Q: An exposed methionine sits among leucines, a valine and charged side chains on a helical face of Luteibacter hemerythrin, our target.

Target sequence: MSETIFEALRESHAIQRSLMRKLMRSDPGEHRVELFTALRIELAAHEAAEERFLYVPMLMDDRGLHPSRDALADHHKMDDLVEELQTVNHAGRKWTANLSKLSEELHEHLREEERSFFQLGGKILTDRQKTGLAKKYRKEYIAMHKKLASE

Starting 74-residue minibinder: SDEPDTPAMRRLRAMPDTDHMARRVAQIFLGDDPDGAPEATKAYVRKALTIVLERELGMSPAEIEDVARILMRR

Here is the predicted structure of the unmutated complex.
Amino acid sequence: MSETIFEALRESHAIQRSLMRKLMRSDPGEHRVELFTALRIELAAHEAAEERFLYVPMLMDDRGLHPSRDALADHHKMDDLVEELQTVNHAGRKWTANLSKLSEELHEHLREEERSFFQLGGKILTDRQKTGLAKKYRKEYIAMHKKLASE
Amino acid sequence: SDEPDTPAMRRLRAMPDTDHMARRVAQIFLGDDPDGAPEATKAYVRKALTIVLERELGMSPAEIEDVARILMRR
């Protein structure tokens, strides 16, 4: 069977975890800014494509509606934390505290998805949907990555 | 920004997570040019919004039509 949407999403999850780990260990300076920019772009591209091509299909099923609402609320919370980090000096204590909050939210969100939401999606979505949505996700993810990198 | 303040819209805004979900569904498919979206895309969004509003809030068909029209900015 061709790549599934869950396999494509797990690839991004691995990138997010790696970037967050490096960012949490970083010292103030240009490298920290580069890591944060990379994480911000990865999260935004991942979330946009995931929402469009996993969460919306999932909310169409009675079993997926409430989990999809909760997942969207998680994305919104993380988006707010990312926005705040963009407006605070990355060498300061407030930035570090907010980064720690984002790290906690991100890791909990990814864990819940991989343990629960993706398993539910495996039951709700057909094999054809799993592979078709993967292609749509990757197309959207790549387009969003290019758009955000050029800004 | 000058969104109509109907009773159905007040019900939606009283439920922040549902409100966010409904608005996000419209935004991610319709973007900044809702009138320019393909009719099939508009129909898909309308179907998704109908499910959300009926199942989360118990809205009637008339209430759903009112909210969907506002959120899709026809």

How do they meet?

A: Every structure and outcome here is computed, and none is measured. That methionine is the target's M60, and binder helix 3 surrounds it with Y44, A48 and I51. Binder helix 2 runs alongside, reaching target E51, R69, L72 and H76. Each mutant is compared with the template, the best design so far, which is initially the starting sequence.

Q: Does the binder mutant M21Q+E56R improve recognition of the target?

A: No, predicted recognition worsens greatly, and no reliable pose emerges. In the template, helix 2's M21 lies against target L59, L65, R69 and L72. Helix 3's E56 forms a salt bridge with target R69 and a hydrogen bond with H66. Glutamine brings a polar group among leucines, and arginine would face a like charge, so either could be responsible.

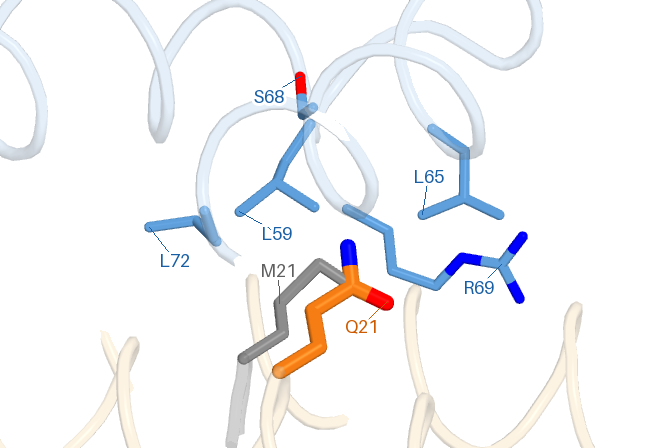
M21Q beside target L59, L65, R69 and L72, with the old side chain gray, the new one orange and target residues blue. Only one of the repeated predictions is pictured each time, with dashes for its possible hydrogen bonds; the text follows the consensus of the predictions, so the two can differ.

Q: With V25D+E56Q, would the binder hold on more firmly?

A: No, far less firmly in the prediction, with no dependable placement. Binder V25, on helix 2, only grazes target V56 and L59, but aspartate would put a charge beside those nonpolar groups. Glutamine at 56 can still form hydrogen bonds, yet lacks the charge to pair with target R69.

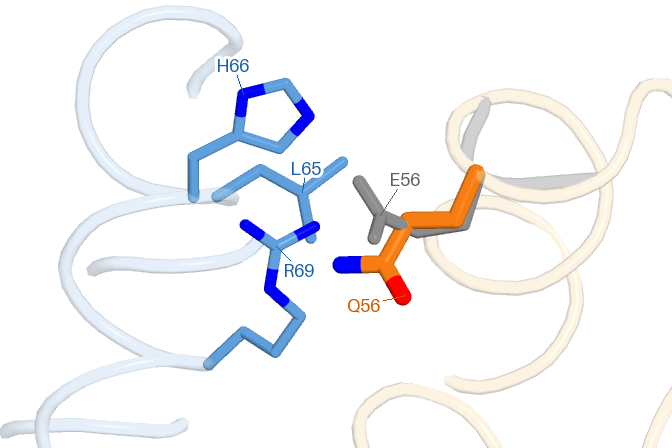
E56Q near target L65, H66 and R69, with the mutant overlaid on the template's pose.

Q: Does M21K+R24S outperform the template?

A: No, it is predicted to underperform badly, and its position is uncertain. Lysine brings a positive charge to the target's leucine patch, close to R69. Serine is too short and uncharged to replace helix 2's R24, which rests against target E51 and forms a salt bridge with it.

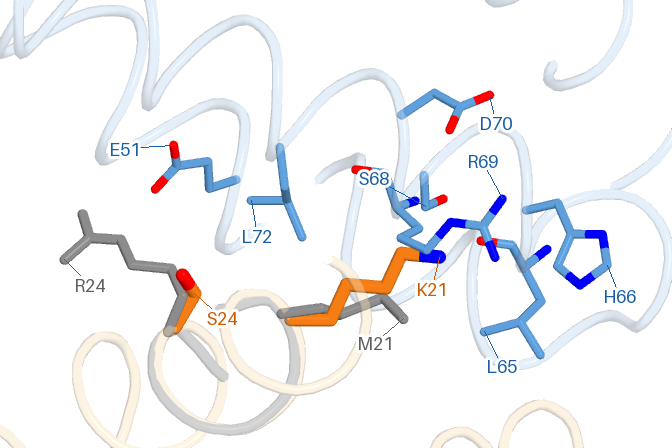
M21K+R24S near target E51, L65, R69 and L72, with the mutant overlaid on the template's pose.

Q: Where does F29D+Y44F stand relative to the template?

A: Far behind in predicted binding, without a trustworthy pose. Binder F29, on helix 2, covers target R52 and V56, while Y44 covers V56 and M60. Aspartate might pair with the arginine, but offers the valine little. Y44F removes only a hydroxyl and looks milder, though its effect is not isolated.

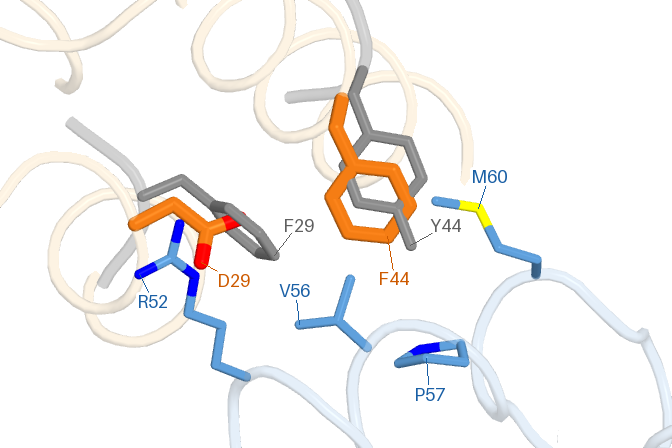
F29D+Y44F beside target R52, V56, P57 and M60.

Q: How does V25L+R55Y fare against the target?

A: It is expected to fare much worse, and no convincing complex forms. Helix 3's R55 pairs with target D62 and leans on L65. Tyrosine could cover the leucine but cannot supply the charge, and the larger leucine at 25 may crowd its surroundings.

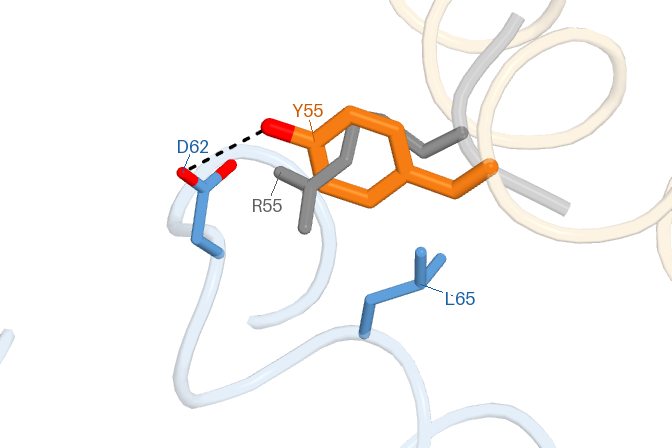
R55Y beside target D62 and L65.

Q: Tell me whether M21Q+I28N affects binding.

A: It seems to: predicted binding weakens sharply, leaving the pose unresolved. Binder I28, on helix 2, lies along target E51 and R52, whose side chains have nonpolar stretches beneath their charged tips. Replacing both I28 and M21 with amides probably costs this helix much of its hydrophobic grip.

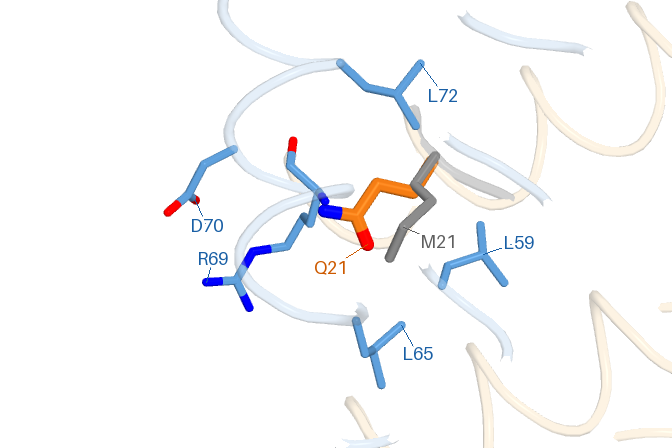
M21Q near target L59, L65, R69 and L72, with the mutant overlaid on the template's pose.

Q: Does R24K+V52K improve recognition?

A: No, computed recognition is far poorer, and the binder has no clear placement. Lysine at 24 keeps a charge suited to target E51. V52K looks more disruptive, since it replaces a small helix 3 side chain resting on target L59 with a long, charged one. The starting design remains the template.

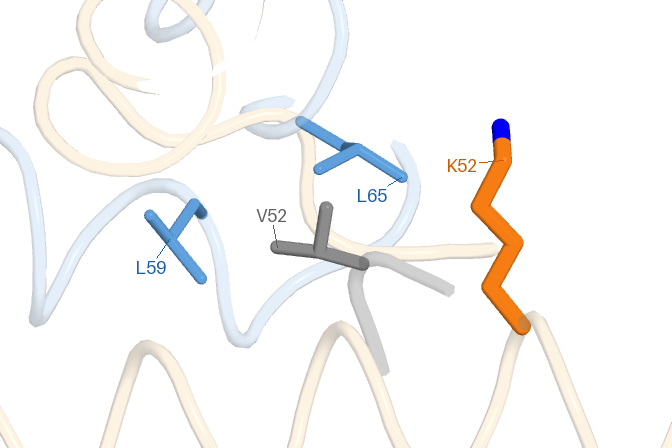
V52K near target L59 and L65, with the mutant overlaid on the template's pose.

Q: Would F29Y+A40E give a firmer hold?

A: Yes, a far firmer one is predicted, and this becomes the template. Binder Y29 keeps the ring's contacts with target R52 and V56 and adds a hydrogen bond to the backbone of R52. Position 40, on helix 3, has no lasting target contact as alanine or glutamate. The new bond is a plausible contributor, but an indirect effect of A40E cannot be excluded.

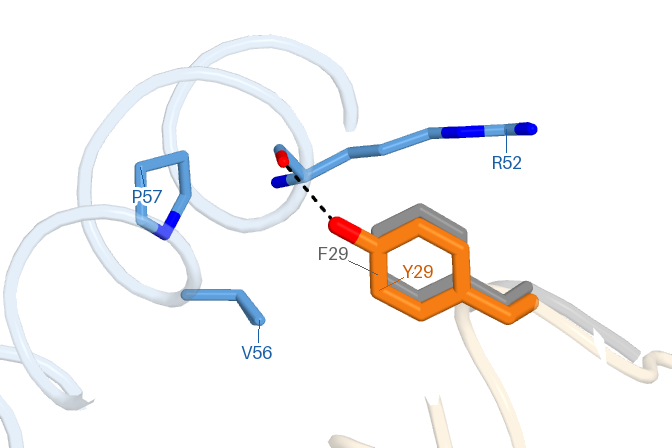
F29Y beside target R52, V56 and P57.

Q: Does T18Y+Y29K outperform this template?

A: No, it falls far short in the prediction, with no reliable pose. Lysine gives up Y29's ring and places a positive charge near target R52. Binder T18, on helix 2, only brushes target R69, and a bulky tyrosine may not fit there.

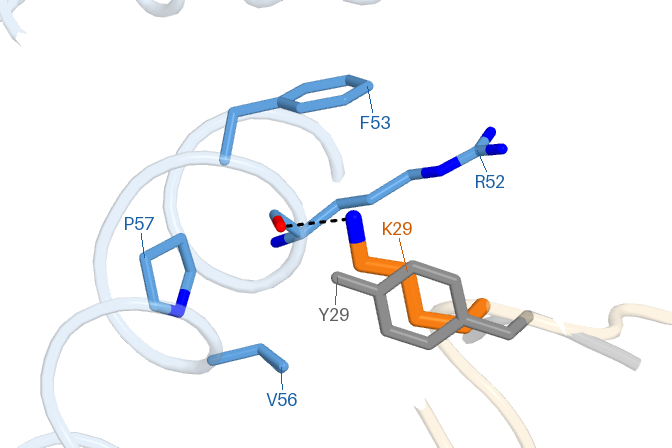
Y29K beside target R52, F53, V56 and P57.

Q: Where does R24K+E56D stand?

A: Far behind the template in computed binding. Binder K24 still pairs with target E51, and D56 keeps the links to H66 and R69. However, K24 no longer nestles against E51, the shorter D56 loses its packing against L65 and R69, and binder V52 leaves target L59. Matching the charges is apparently not enough, and the bodies of these side chains may matter too.

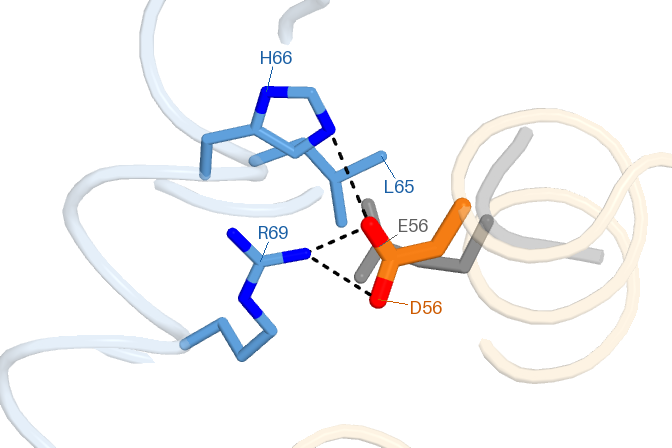
E56D beside target L65, H66 and R69.

Q: How does H20Y+Y29T fare?

A: It is predicted to fare better, and becomes the template, with A40E retained. Helix 2's Y20 lies on target L72 and H76 as histidine did, perhaps covering them better with its larger ring. T29 loses the backbone hydrogen bond and hardly reaches target R52 and V56, so that bond is dispensable here.

Elsewhere, binder V25 settles onto target V56, and D32, in a binder loop, gains a salt bridge with target K147. Binder E56 stops packing against R69 but keeps the charge pairing. Neither substitution can take the credit alone.

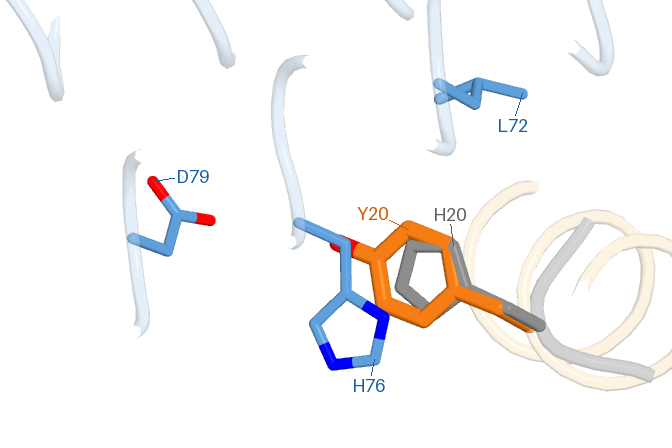
H20Y beside target L72, H76 and D79.

Q: Does M21I+K47E affect binding?

A: It appears to: modelled binding weakens greatly. In this template, M21 touches target L65, R69 and L72, whereas I21 reaches only R69. Binder D17, Y20 and R24 also lose packing against target R69, L72 and E51, respectively. Position 47, on helix 3, touches target M60 with either side chain. Branched isoleucine may seat helix 2 less well than flexible methionine, although the charge reversal could also contribute.

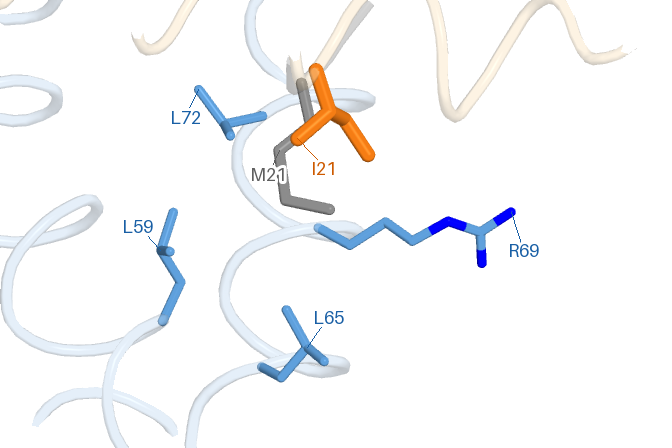
M21I beside target L59, L65, R69 and L72.

Q: Does D17M+Y20Q improve recognition?

A: No, predicted recognition drops steeply. Methionine at 17, on helix 2, removes a negative charge near target D70 and still touches R69, but loses A73. Binder Q20 stays against target H76 and gains a hydrogen bond to it, while losing L72. That bond and a renewed contact between binder M21 and target L59 apparently fail to make up for the losses.

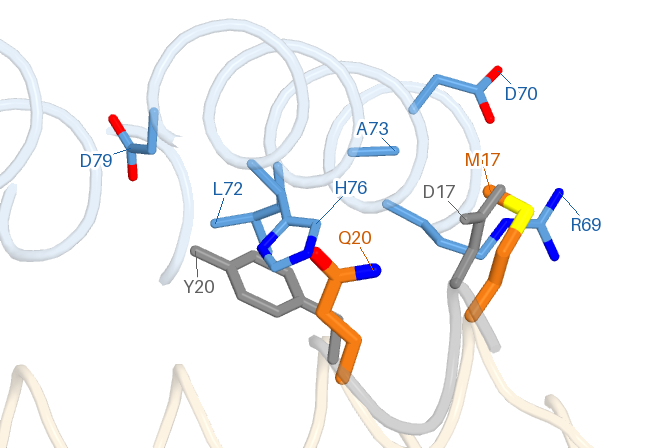
D17M+Y20Q beside target R69, D70, L72, A73 and H76.

Q: Would the binder hold more firmly with R24K+R55N?

A: No, the computed hold is much weaker. Binder K24 keeps the salt bridge with target E51 but packs against L72 instead. N55 still touches target L65 and loses the salt bridge with D62, and binder V25 comes away from target V56. The missing charge pair is a likely cost, though R24K also appears in other much weaker mutants and may share the blame.

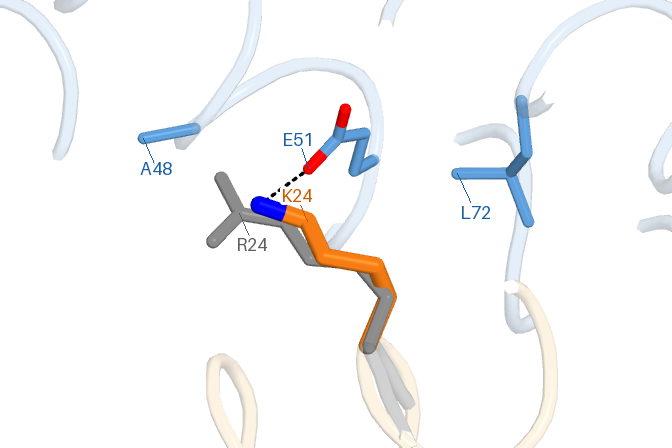
R24K beside target A48, E51 and L72.

Q: Does Y20F+R24Y outperform the template?

A: No, it is expected to do far worse, and no dependable pose is found. Phenylalanine keeps a ring for target L72 and H76, dropping only the hydroxyl. Tyrosine at 24 cannot form the salt bridge with target E51, which makes it the likelier cause, though not a demonstrated one.

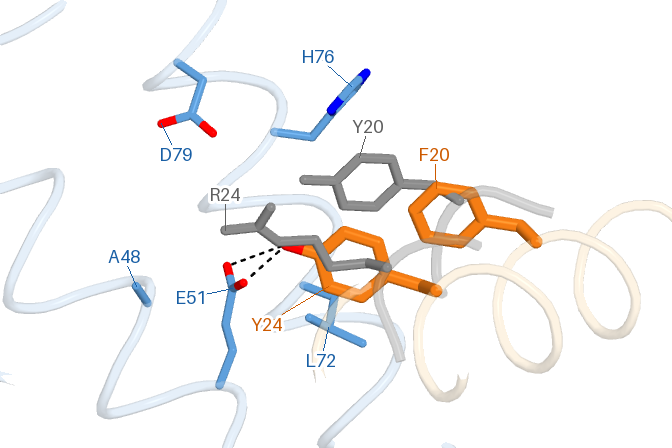
Y20F+R24Y beside target A48, E51, L72, H76 and D79.

Q: Where does M21K+V52I stand?

A: Far behind the template, by prediction, and the binder shifts position. K21 pairs with target D62 and keeps L65, but leaves R69 and L72. I52 touches target M60 in place of L59. Binder Y20 moves from target L72 and H76 to R69, D17 moves from R69 to L65, and I28 picks up V56. The new salt bridge seems a poor exchange for the original fit.

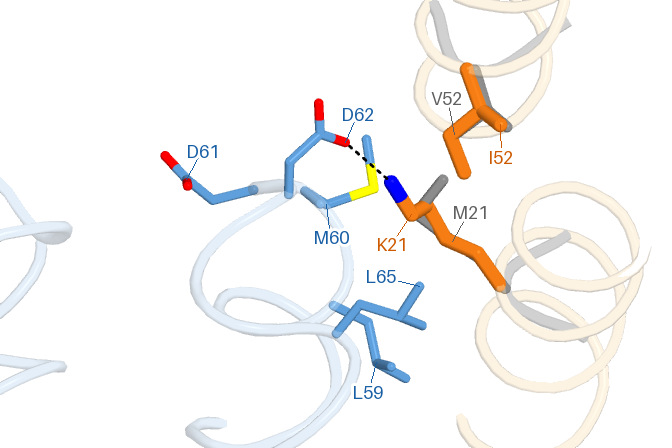
M21K+V52I near target L59, M60, D62 and L65, with the template overlaid on the mutant's pose.

Q: Which design is best overall?

A: The one carrying H20Y+F29T+A40E. It has a confidently modelled interface and far better predicted binding than the start.

Final sequence: SDEPDTPAMRRLRAMPDTDYMARRVAQITLGDDPDGAPEETKAYVRKALTIVLERELGMSPAEIEDVARILMRR

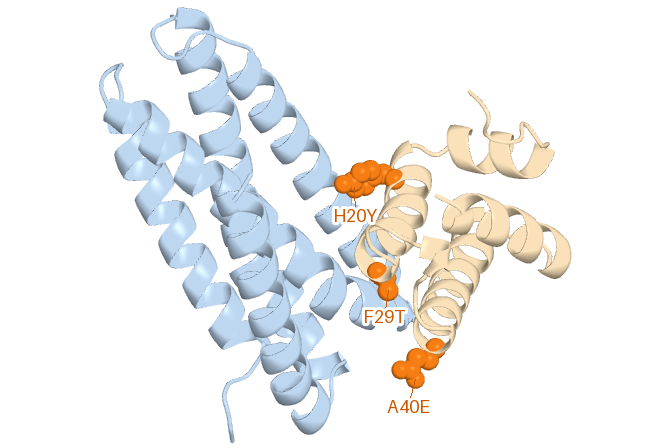
The final complex, with the target pale blue, the binder pale orange and side chains that differ from the start shown as orange spheres.

Q: What does this target want from a binder?

A: The predictions favor a nonpolar center with well-fitted charges around it, although paired substitutions leave each position's role an inference. Binder Y44, K47, A48 and I51 enclose target M60. Small hydrophobic V25 and V52 meet target V56 and L59, and I28 lies on target A48 and R52. Flexible M21 spans target L65, R69 and L72, while a ring at 20, here tyrosine, covers L72 and H76.

Around these, the predictions favor arginines at binder 24 and 55 for target E51 and D62, and glutamate at 56 for H66 and R69. Binder D32 adds a pairing with target K147. Position 29 accommodates tyrosine or threonine, depending on the accompanying sequence.

They disfavor mutants that replace M21, put charges at 25, 29 or 52, or shorten, neutralize or reverse the charged side chains at 24, 55 and 56. An extra hydrogen bond or salt bridge is not expected to help when it comes at the cost of close packing.